Client: The site on this YutD family protein, from the Terrabacteria group, mixes acidic and basic side chains with nonpolar patches. How does an antibody Fv complement one charge without repelling its neighbor?

The target is: MIIVNGKVFELVKEYREAFNEQVFREKYTEALDKYDVIVGDISSNILRLKGFTTKDPTSPNYVKNIPDYINESCNYNCPYFILKRVKNNE

The starting Fv is: VH: QVQLTESGPGLVAPSQSLSITCTVSGFSVTDYNLHWVRQPPGKGLEWLVVIELEVMPTYNSALKSRLSISKDNSKSQVFLKMNSLQTDDTAMYYCARSLVLQYWGQGTTLTVSS VL: DIELTQSPATLSVTPGDSVSLSCRASQSVSRKLHWYQQKSHESPRLLIKYASTLESGIPSRFSGSGSGTDFTLSINSVETEDFGMYFCQQHSISRYTFGGGTKLEIK

Predicted complex (target, then binder):
């Protein structure tokens, strides 16, 4: 369970030890606030974050596009992780 | 409170197919990973499958050709379907939640016998 | 898939004894190794996550250590409610695997 700007995330998937909480916090920006899923990948030792959504099937960022993103954007066999925003304690 | 409850047919003949249901409460099935794990009588635990979000599931490689998993978000349910049942599929079947299997249901027994 | 080998298969002890259970992985799982307890006729219960983090509500007599391929679950001063099966489990590479289990039984 990861908390950033009052938002709670569940780690859904981690491939090749890609997730480092401190590095994630450093790379997180407000541009990601509108997404309920975050994919992080490590290409050339640099963490990149991309937002996805479970809520709009017509979006280019719909979660079913995550496999295509990984295959097209990550180097072969690159480390990656997936976070899902979960409901706050309210 | 988080609860998971498994239900299934109990007894099935060999070579048939079945569906086992996990009904959940206290959380949304879209927010968490859901797993199926089985345990033959007197034996250890065998992980079968996880479904993450609404993306493709990941299956135990030895059983992949016989398994499928799906969710029905409106009913708060997760389903395990198994084909080509054999007597060695007899086991207690559990559903569990999260990346680390933190919450478990009580299990449902499946017996595959002529 | 990553194989987990638990040893010993059975430990016979008297309440009050301290014990250690071993789990060895066929390749490194880093710290993605978790421990579960299962008592007779019950579902498994998470004890230790990520090698050494005690799950909420688990007594402090339980502890875990290790990284990579070699992991240990320790029970300091075994109590009567601790008898049962103990499983290790990993999720390092996409797929989950369990060890074969260690039975902790009364001597």
């Amino acid at each position: 369970m990861i908390i950033v700007n009052g938002k709670v995330f569940e780690l859904v998937k981690e491939y090749r030890e890609a997730f480092n909480e401190q590095v994630f916090r450093e790379k997180y920006t407000e541009a990601l606030d509108k997404y309920d899923v975050i994919v992080g990948d490590i290409s050339s030792n640099i963490l990149r974050l991309k937002g996805f959504t479970t809520k709009d099937p017509t979006s280019p960022n719909y979660v079913k596009n995550i496999p295509d993103y990984i295959n097209e954007s990550c180097n072969y066999n690159c480390p990656y992780f997936i976070l899902k925003r979960v409901k706050n304690n309210e | 409170q988080v609860q998971l409850t498994e239900s299934g047919p109990g007894l099935v003949a060999p070579s048939q197919s079945l569906s086992i249901t996990c009904t959940v409460s206290g959380f949304s099935v879209t927010d968490y990973n859901l797993h199926w794990v089985r345990q033959p009588p007197g034996k250890g635990l065998e992980w079968l499958v996880v479904i993450e979000l609404e993306v493709m599931p990941t299956y135990n490689s030895a059983l992949k050709s016989r398994l499928s998993i799906s969710k029905d978000n409106s009913k708060s349910q997760v389903f395990l379907k198994m084909n080509s049942l054999q007597t060695d599929d007899t086991a207690m079947y559990y559903c569990a939640r999260s990346l680390v299997l933190q919450y478990w249901g009580q299990g449902t027994t499946l017996t595959v016998s002529s | 898939d990553i194989e987990l080998t638990q040893s010993p298969a059975t430990l016979s002890v008297t309440p009050g004894d301290s014990v250690s259970l071993s789990c060895r992985a066929s390749q490194s799982v880093s710290r993605k190794l978790h421990w579960y307890q299962q008592k007779s006729h019950e579902s498994p219960r998470l004890l230790i996550k990520y090698a050494s983090t005690l799950e909420s509500g688990i007594p402090s007599r339980f502890s875990g250590s290790g990284s990579g391929t070699d992991f240990t679950l320790s029970i300091n001063s075994v109590e009567t409610e601790d008898f049962g099966m103990y499983f290790c489990q990993q999720h390092s590479i996409s797929r989950y695997t369990f060890g074969g289990g260690t039975k902790l039984e009364i001597k």

Consultant: We can compare each variant with its parent, the best design so far. All structures and outcomes here are computed, with no experimental confirmation. H: and L: mark the binder's heavy and light chains, and unprefixed residues are the target's. Numbering is sequential along each chain.

Client: Tell me whether L:p.Ser30Asn gains or loses affinity.

Consultant: Neither; predicted affinity is about unchanged, so the parent stays. In CDR-L1, both small polar side chains lie against Glu17 and hydrogen-bond to it. An added salt bridge from L:Lys32 to Glu17 brings no evident benefit.

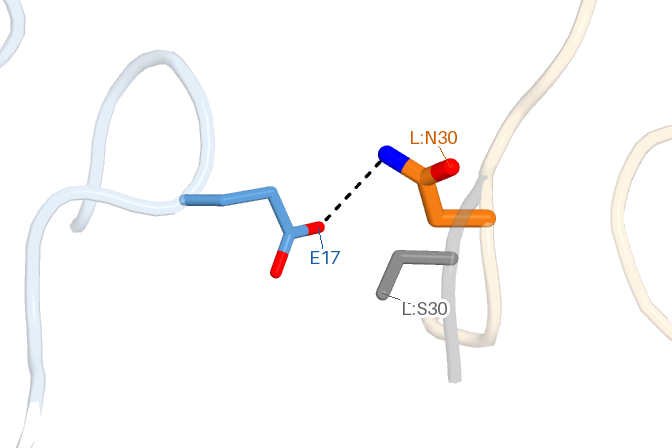
L:p.Ser30Asn beside Glu17, with the old side chain gray, the new one orange and the target blue. Here and below, any dashes link polar atoms that lie close in one sampled model; the text counts only contacts that most of the models share.

Client: Does H:p.Tyr32Arg with L:p.Lys32Ser enhance binding?

Consultant: Yes, it enhances predicted binding, and both substitutions carry forward. In CDR-H1, arginine keeps tyrosine's contacts with Glu10 and Val86, adding a salt bridge to Glu10 and a hydrogen bond to the Glu90 backbone. The light-chain serine gives up lysine's salt bridge to Glu14, while L:Tyr50 gains a hydrogen bond there and L:Ile93 meets Tyr15. A cation plausibly suits the acidic Glu10 and Glu90, but neither substitution can take sole credit.

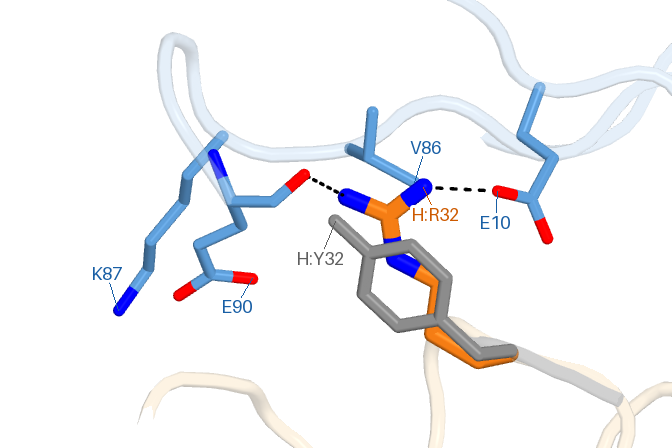
H:p.Tyr32Arg with Glu10, Val86, Lys87 and Glu90.

Client: Would L:p.Ser32Asn bind better or worse than the parent?

Consultant: Worse, by prediction. Both residues only graze Glu14, but the bond from L:Tyr50 to Glu14 disappears. The larger amide may disturb its neighbors.

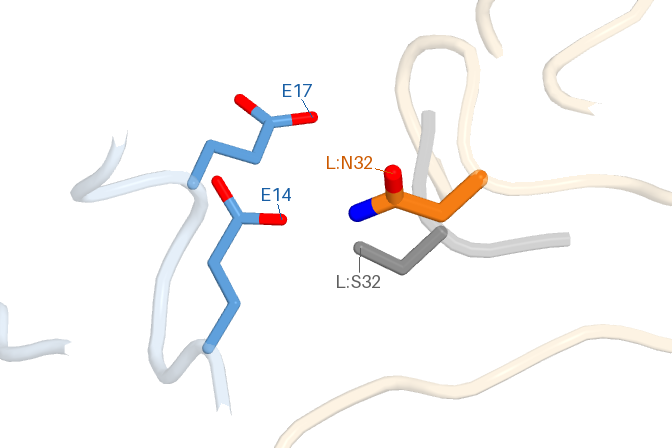
L:p.Ser32Asn near Glu14 and Glu17.

Client: Does L:p.Ser92Arg gain or lose affinity?

Consultant: Neither; modelled affinity is about the same, and serine stays. This CDR-L3 serine skims Glu14, Tyr15 and Arg16, whereas arginine brings a like charge near Arg16. A new hydrogen bond from L:Ser94 to Lys13 may compensate. The L:Tyr50 bond goes here too, so losing it is not always decisive.

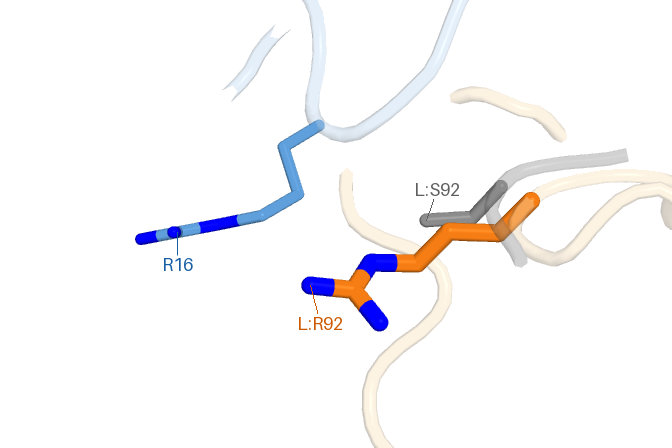
L:p.Ser92Arg beside Arg16.

Client: Does H:p.Ser98Arg with L:p.His91Arg enhance binding?

Consultant: No, it greatly reduces predicted binding. In the parent, H:Ser98 in CDR-H3 lightly contacts Glu10, and L:His91 in CDR-L3 does the same with Glu14. The variant cannot be placed reliably, so contacts give no explanation. Arginine may be too bulky despite the nearby acids.

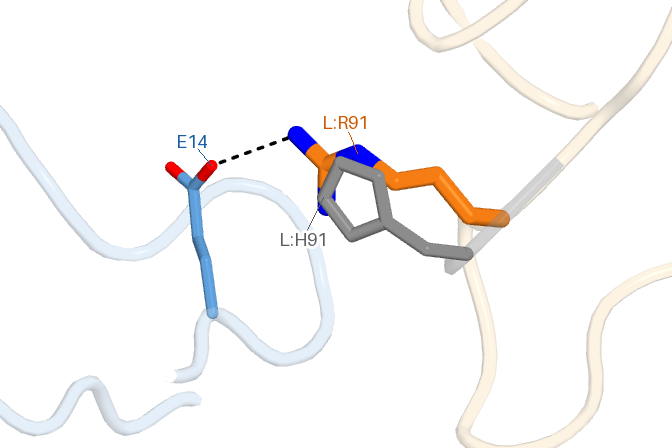
L:p.His91Arg with Glu14.

Client: Would H:p.Arg32Trp, H:p.Met56Trp and H:p.Ser98Lys together bind better or worse?

Consultant: Far worse than the parent, as modelled. H:Trp32 keeps arginine's packing but loses its polar bonds. In CDR-H2, H:Trp56 spreads over Lys13, Ile66, Pro67 and Ile82, where methionine makes little contact, and H:Lys98 forms a salt bridge with Glu10. Meanwhile, L:Tyr50 and L:Ile93 lose their partners. Added bulk may shift the Fv, so new local contacts need not mean a better fit.

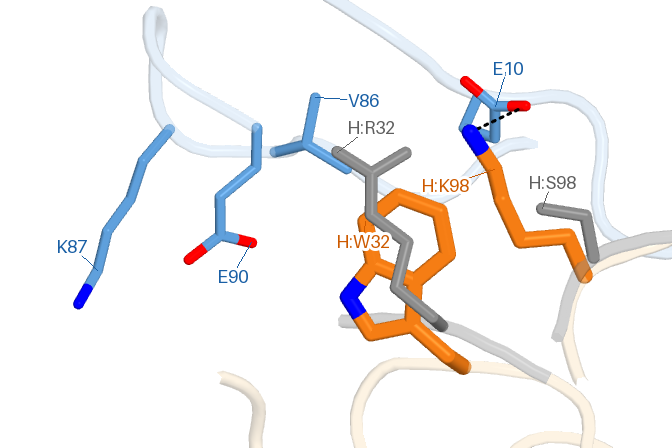
H:p.Arg32Trp and H:p.Ser98Lys with Glu10, Val86, Lys87 and Glu90.

Client: Tell me whether combining H:p.Leu53Ile, H:p.Leu99Ile and L:p.Tyr50Ser gains or loses affinity.

Consultant: It loses predicted affinity. H:Ile53 in CDR-H2 still rests against Val12, Val37 and Lys84, and H:Ile99 in CDR-H3 keeps Leu11 while adding Lys13. In CDR-L2, the short serine no longer reaches Glu14. That loss or the altered branching could be responsible.

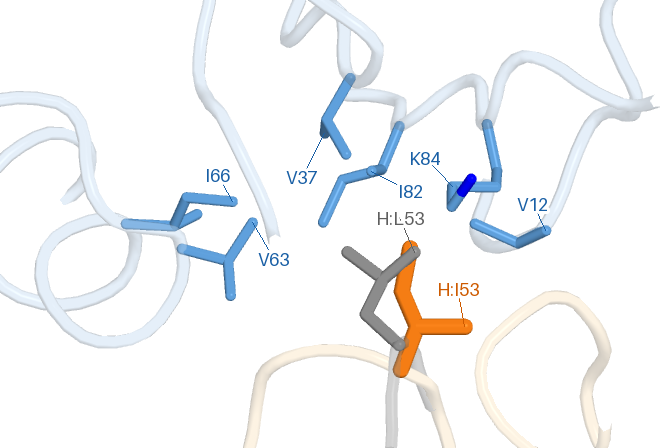
H:p.Leu53Ile among Val12, Val37, Val63, Ile66, Ile82 and Lys84.

Client: Does H:p.Leu53Ile with H:p.Thr58Val enhance binding?

Consultant: No, computed binding is reduced. Isoleucine again keeps leucine's partners, while valine, also in CDR-H2, loses threonine's faint contact with Lys13. The contacts explain little. The recurring isoleucine is suspect, but is not isolated.

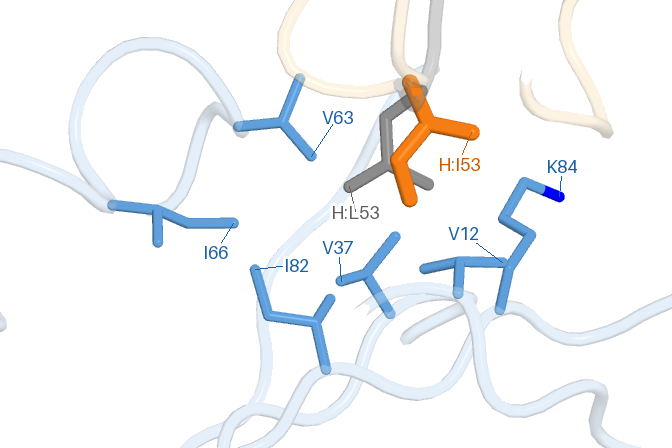
H:p.Leu53Ile with target residues including Val12, Val37 and Lys84.

Client: Would H:p.Arg32Tyr, H:p.Leu53Ile and L:p.Ser30Lys bind better or worse?

Consultant: Far worse in the prediction, with no dependable bound arrangement. The variant removes the charge that pairs with Glu10, changes the branching beside Val12 and puts lysine where serine meets Glu17. Their effects cannot be separated.

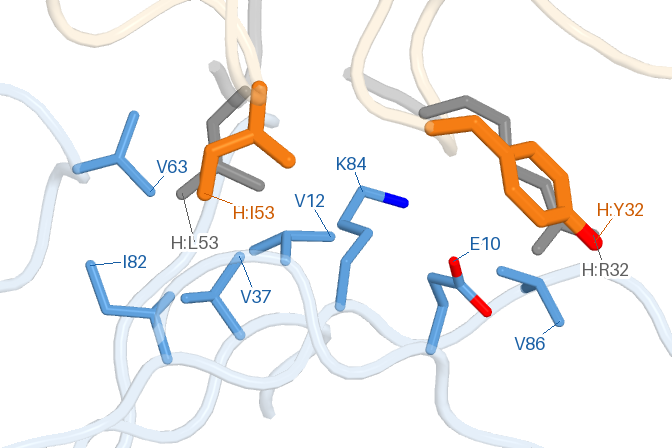
H:p.Leu53Ile and H:p.Arg32Tyr with target residues including Glu10, Val12, Val37 and Val86.

Client: Does L:p.Ser92Tyr gain or lose affinity?

Consultant: It gains a great deal of predicted affinity and becomes the parent. Where serine only brushes the target, tyrosine lies against Arg16 and Glu17, and its backbone hydrogen-bonds to that of Arg16. H:Leu99 now reaches Lys13 and Glu14, and L:Ser94 bonds to Lys13. The ring probably supplies a broad surface for this target loop without arginine's repulsion.

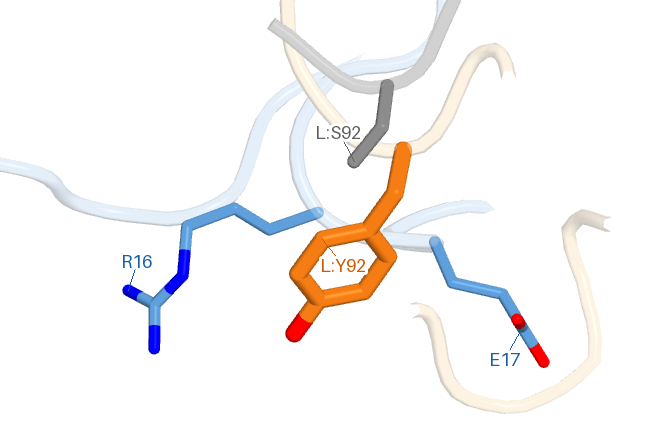
L:p.Ser92Tyr beside Arg16 and Glu17.

Client: Does L:p.Ser30Arg with L:p.Ser32His enhance binding?

Consultant: No, expected binding drops sharply. Arginine turns serine's hydrogen bond with Glu17 into a salt bridge, and histidine presses against Glu14 and Glu17, where serine makes scant contact. However, H:Leu99 and L:Tyr50 lose Glu14, and L:Arg31 loses a backbone hydrogen bond with Glu17. Crowding at L:32 would fit the asparagine result, though either substitution could contribute.

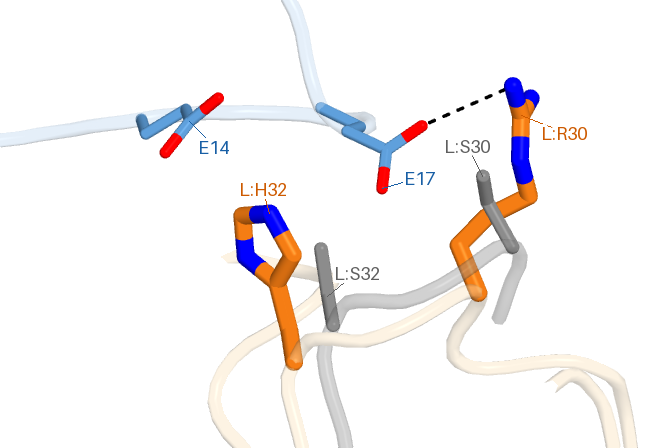
L:p.Ser32His and L:p.Ser30Arg with Glu14 and Glu17.

Client: Would H:p.Thr30Leu with H:p.Leu99Val bind better or worse?

Consultant: Worse than the parent, as computed. At H:30 in CDR-H1, either residue scarcely reaches Lys84. Valine keeps Leu11 and Lys13 but trades Glu14 for Val12, hinting that leucine's length matters.

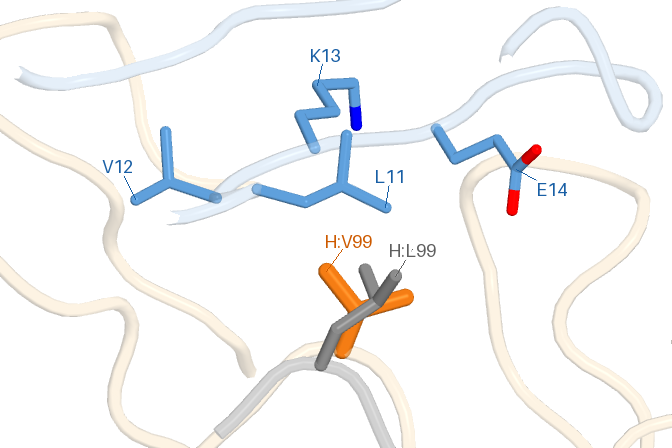
H:p.Leu99Val with Leu11, Val12, Lys13 and Glu14.

Client: Tell me whether H:p.Arg32Asn, L:p.Tyr92Lys and L:p.Ile93Ser together gain or lose affinity.

Consultant: They lose much predicted affinity, and the variant's placement is uncertain. In the parent, the arginine covers Glu10 and Val86, the tyrosine Arg16 and Glu17, and the isoleucine Tyr15. Replacing them all probably removes too much packing.

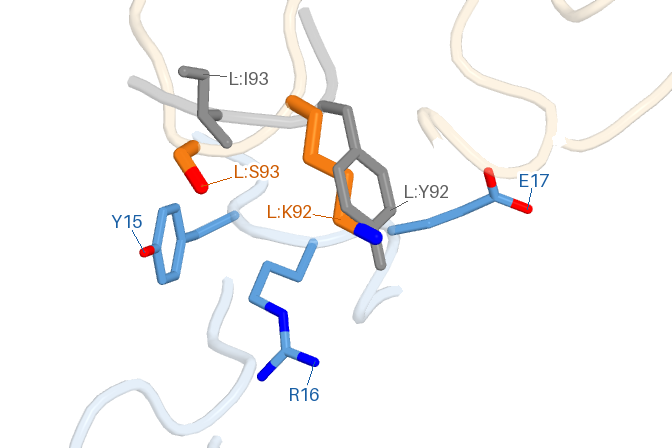
L:p.Tyr92Lys and L:p.Ile93Ser, laid onto the parent's pose, with Tyr15, Arg16 and Glu17.

Client: Does H:p.Leu34Met enhance binding?

Consultant: No, predicted binding is essentially unaltered, and leucine stays. Neither nonpolar residue at this CDR-H1 position contacts the target consistently.

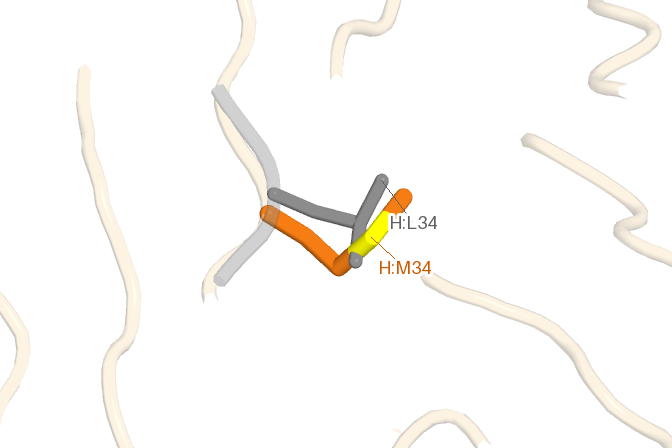
H:p.Leu34Met, with no target residue near enough to draw.

Client: Would H:p.Leu99Ala bind better or worse?

Consultant: Far worse by prediction, with no trustworthy complex. Leucine lies across Leu11, Lys13 and Glu14 on a target strand, and alanine's methyl group presumably cannot fill that space. Here the effect belongs to a single side chain.

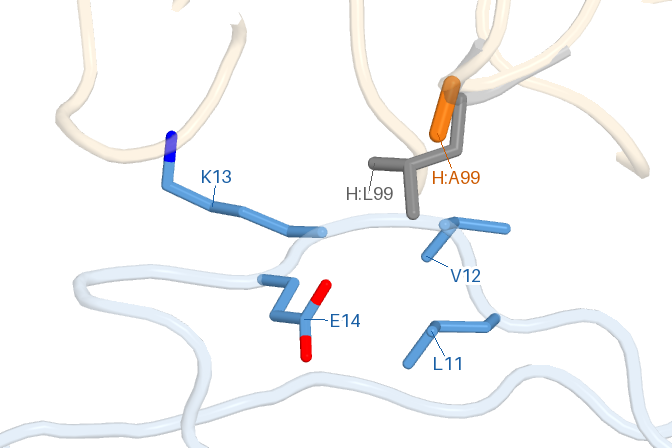
H:p.Leu99Ala, laid onto the parent's pose, with Leu11, Val12, Lys13 and Glu14.

Client: Does combining H:p.Asn33Ala, H:p.Val55Tyr and L:p.Ser30Lys enhance binding?

Consultant: Yes, it enhances modelled binding, and all three are kept. In CDR-H1, alanine gives up asparagine's hydrogen bond to the Val12 backbone. In CDR-H2, tyrosine rests on Lys64, whereas valine only grazes Val63. L:Lys30 lies against Glu17 in place of serine's hydrogen bond. H:Glu52, H:Leu53 and H:Met56 gain packing on Val12, Val63 and Pro67 respectively, although H:Glu52 and L:Ser94 lose their polar bonds to Lys13. A closer-fitting CDR-H2 may outweigh those losses, but the credit stays with the set.

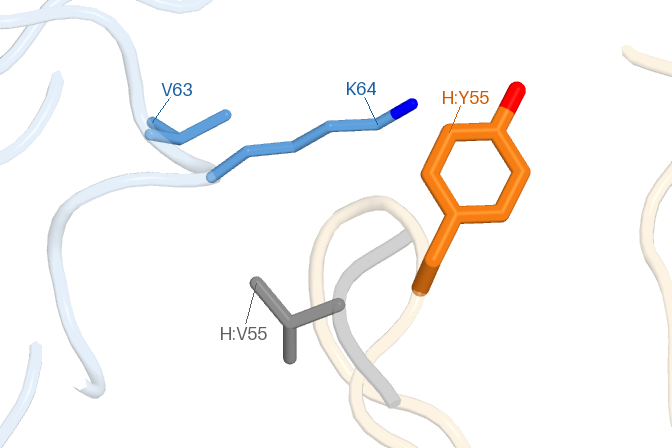
H:p.Val55Tyr with Val63 and Lys64.

Client: Which design is best overall?

Consultant: That variant, which is predicted to bind far better than the start. It carries H:p.Tyr32Arg, H:p.Asn33Ala, H:p.Val55Tyr, L:p.Ser30Lys, L:p.Lys32Ser and L:p.Ser92Tyr.

Its sequence is: VH: QVQLTESGPGLVAPSQSLSITCTVSGFSVTDRALHWVRQPPGKGLEWLVVIELEYMPTYNSALKSRLSISKDNSKSQVFLKMNSLQTDDTAMYYCARSLVLQYWGQGTTLTVSS VL: DIELTQSPATLSVTPGDSVSLSCRASQSVKRSLHWYQQKSHESPRLLIKYASTLESGIPSRFSGSGSGTDFTLSINSVETEDFGMYFCQQHYISRYTFGGGTKLEIK

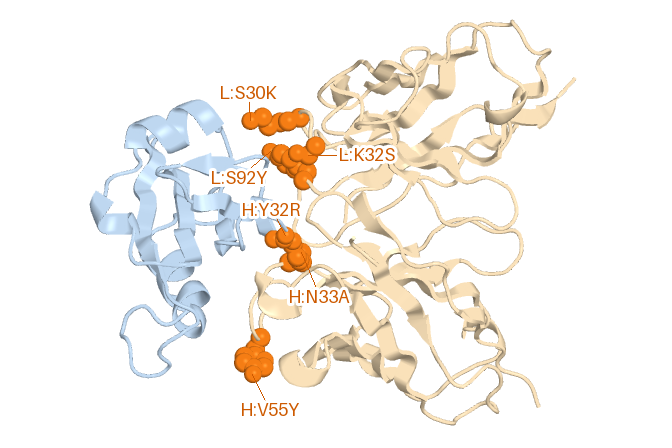
The whole final complex, with the target pale blue, the binder pale orange and side chains that differ from the start as orange spheres.

Client: What does this target want from a binder?

Consultant: The predictions most clearly favor leucine at H:99, across Leu11, Lys13 and Glu14, and tyrosine at L:92, against Arg16 and Glu17. Single substitutions support both.

With less certainty, they favor arginine at H:32, whose salt bridge is with Glu90 in the final design, and CDR-H2 packing from H:Leu53, H:Tyr55 and H:Met56 on the helical Val63, Lys64 and Pro67. They also favor keeping L:32 small, as a serine that bonds to Glu17. Nearby, L:Tyr50 and L:His91 hydrogen-bond to Glu14, and L:Ile93 covers Tyr15.

They argue against shortening H:Leu99 or enlarging L:Ser32. Isoleucine at H:53 and long cations at H:98 or L:91 also fare poorly, though they appear only alongside other substitutions. Even on this highly charged surface, the predictions favor side chains that fit over simply adding salt bridges.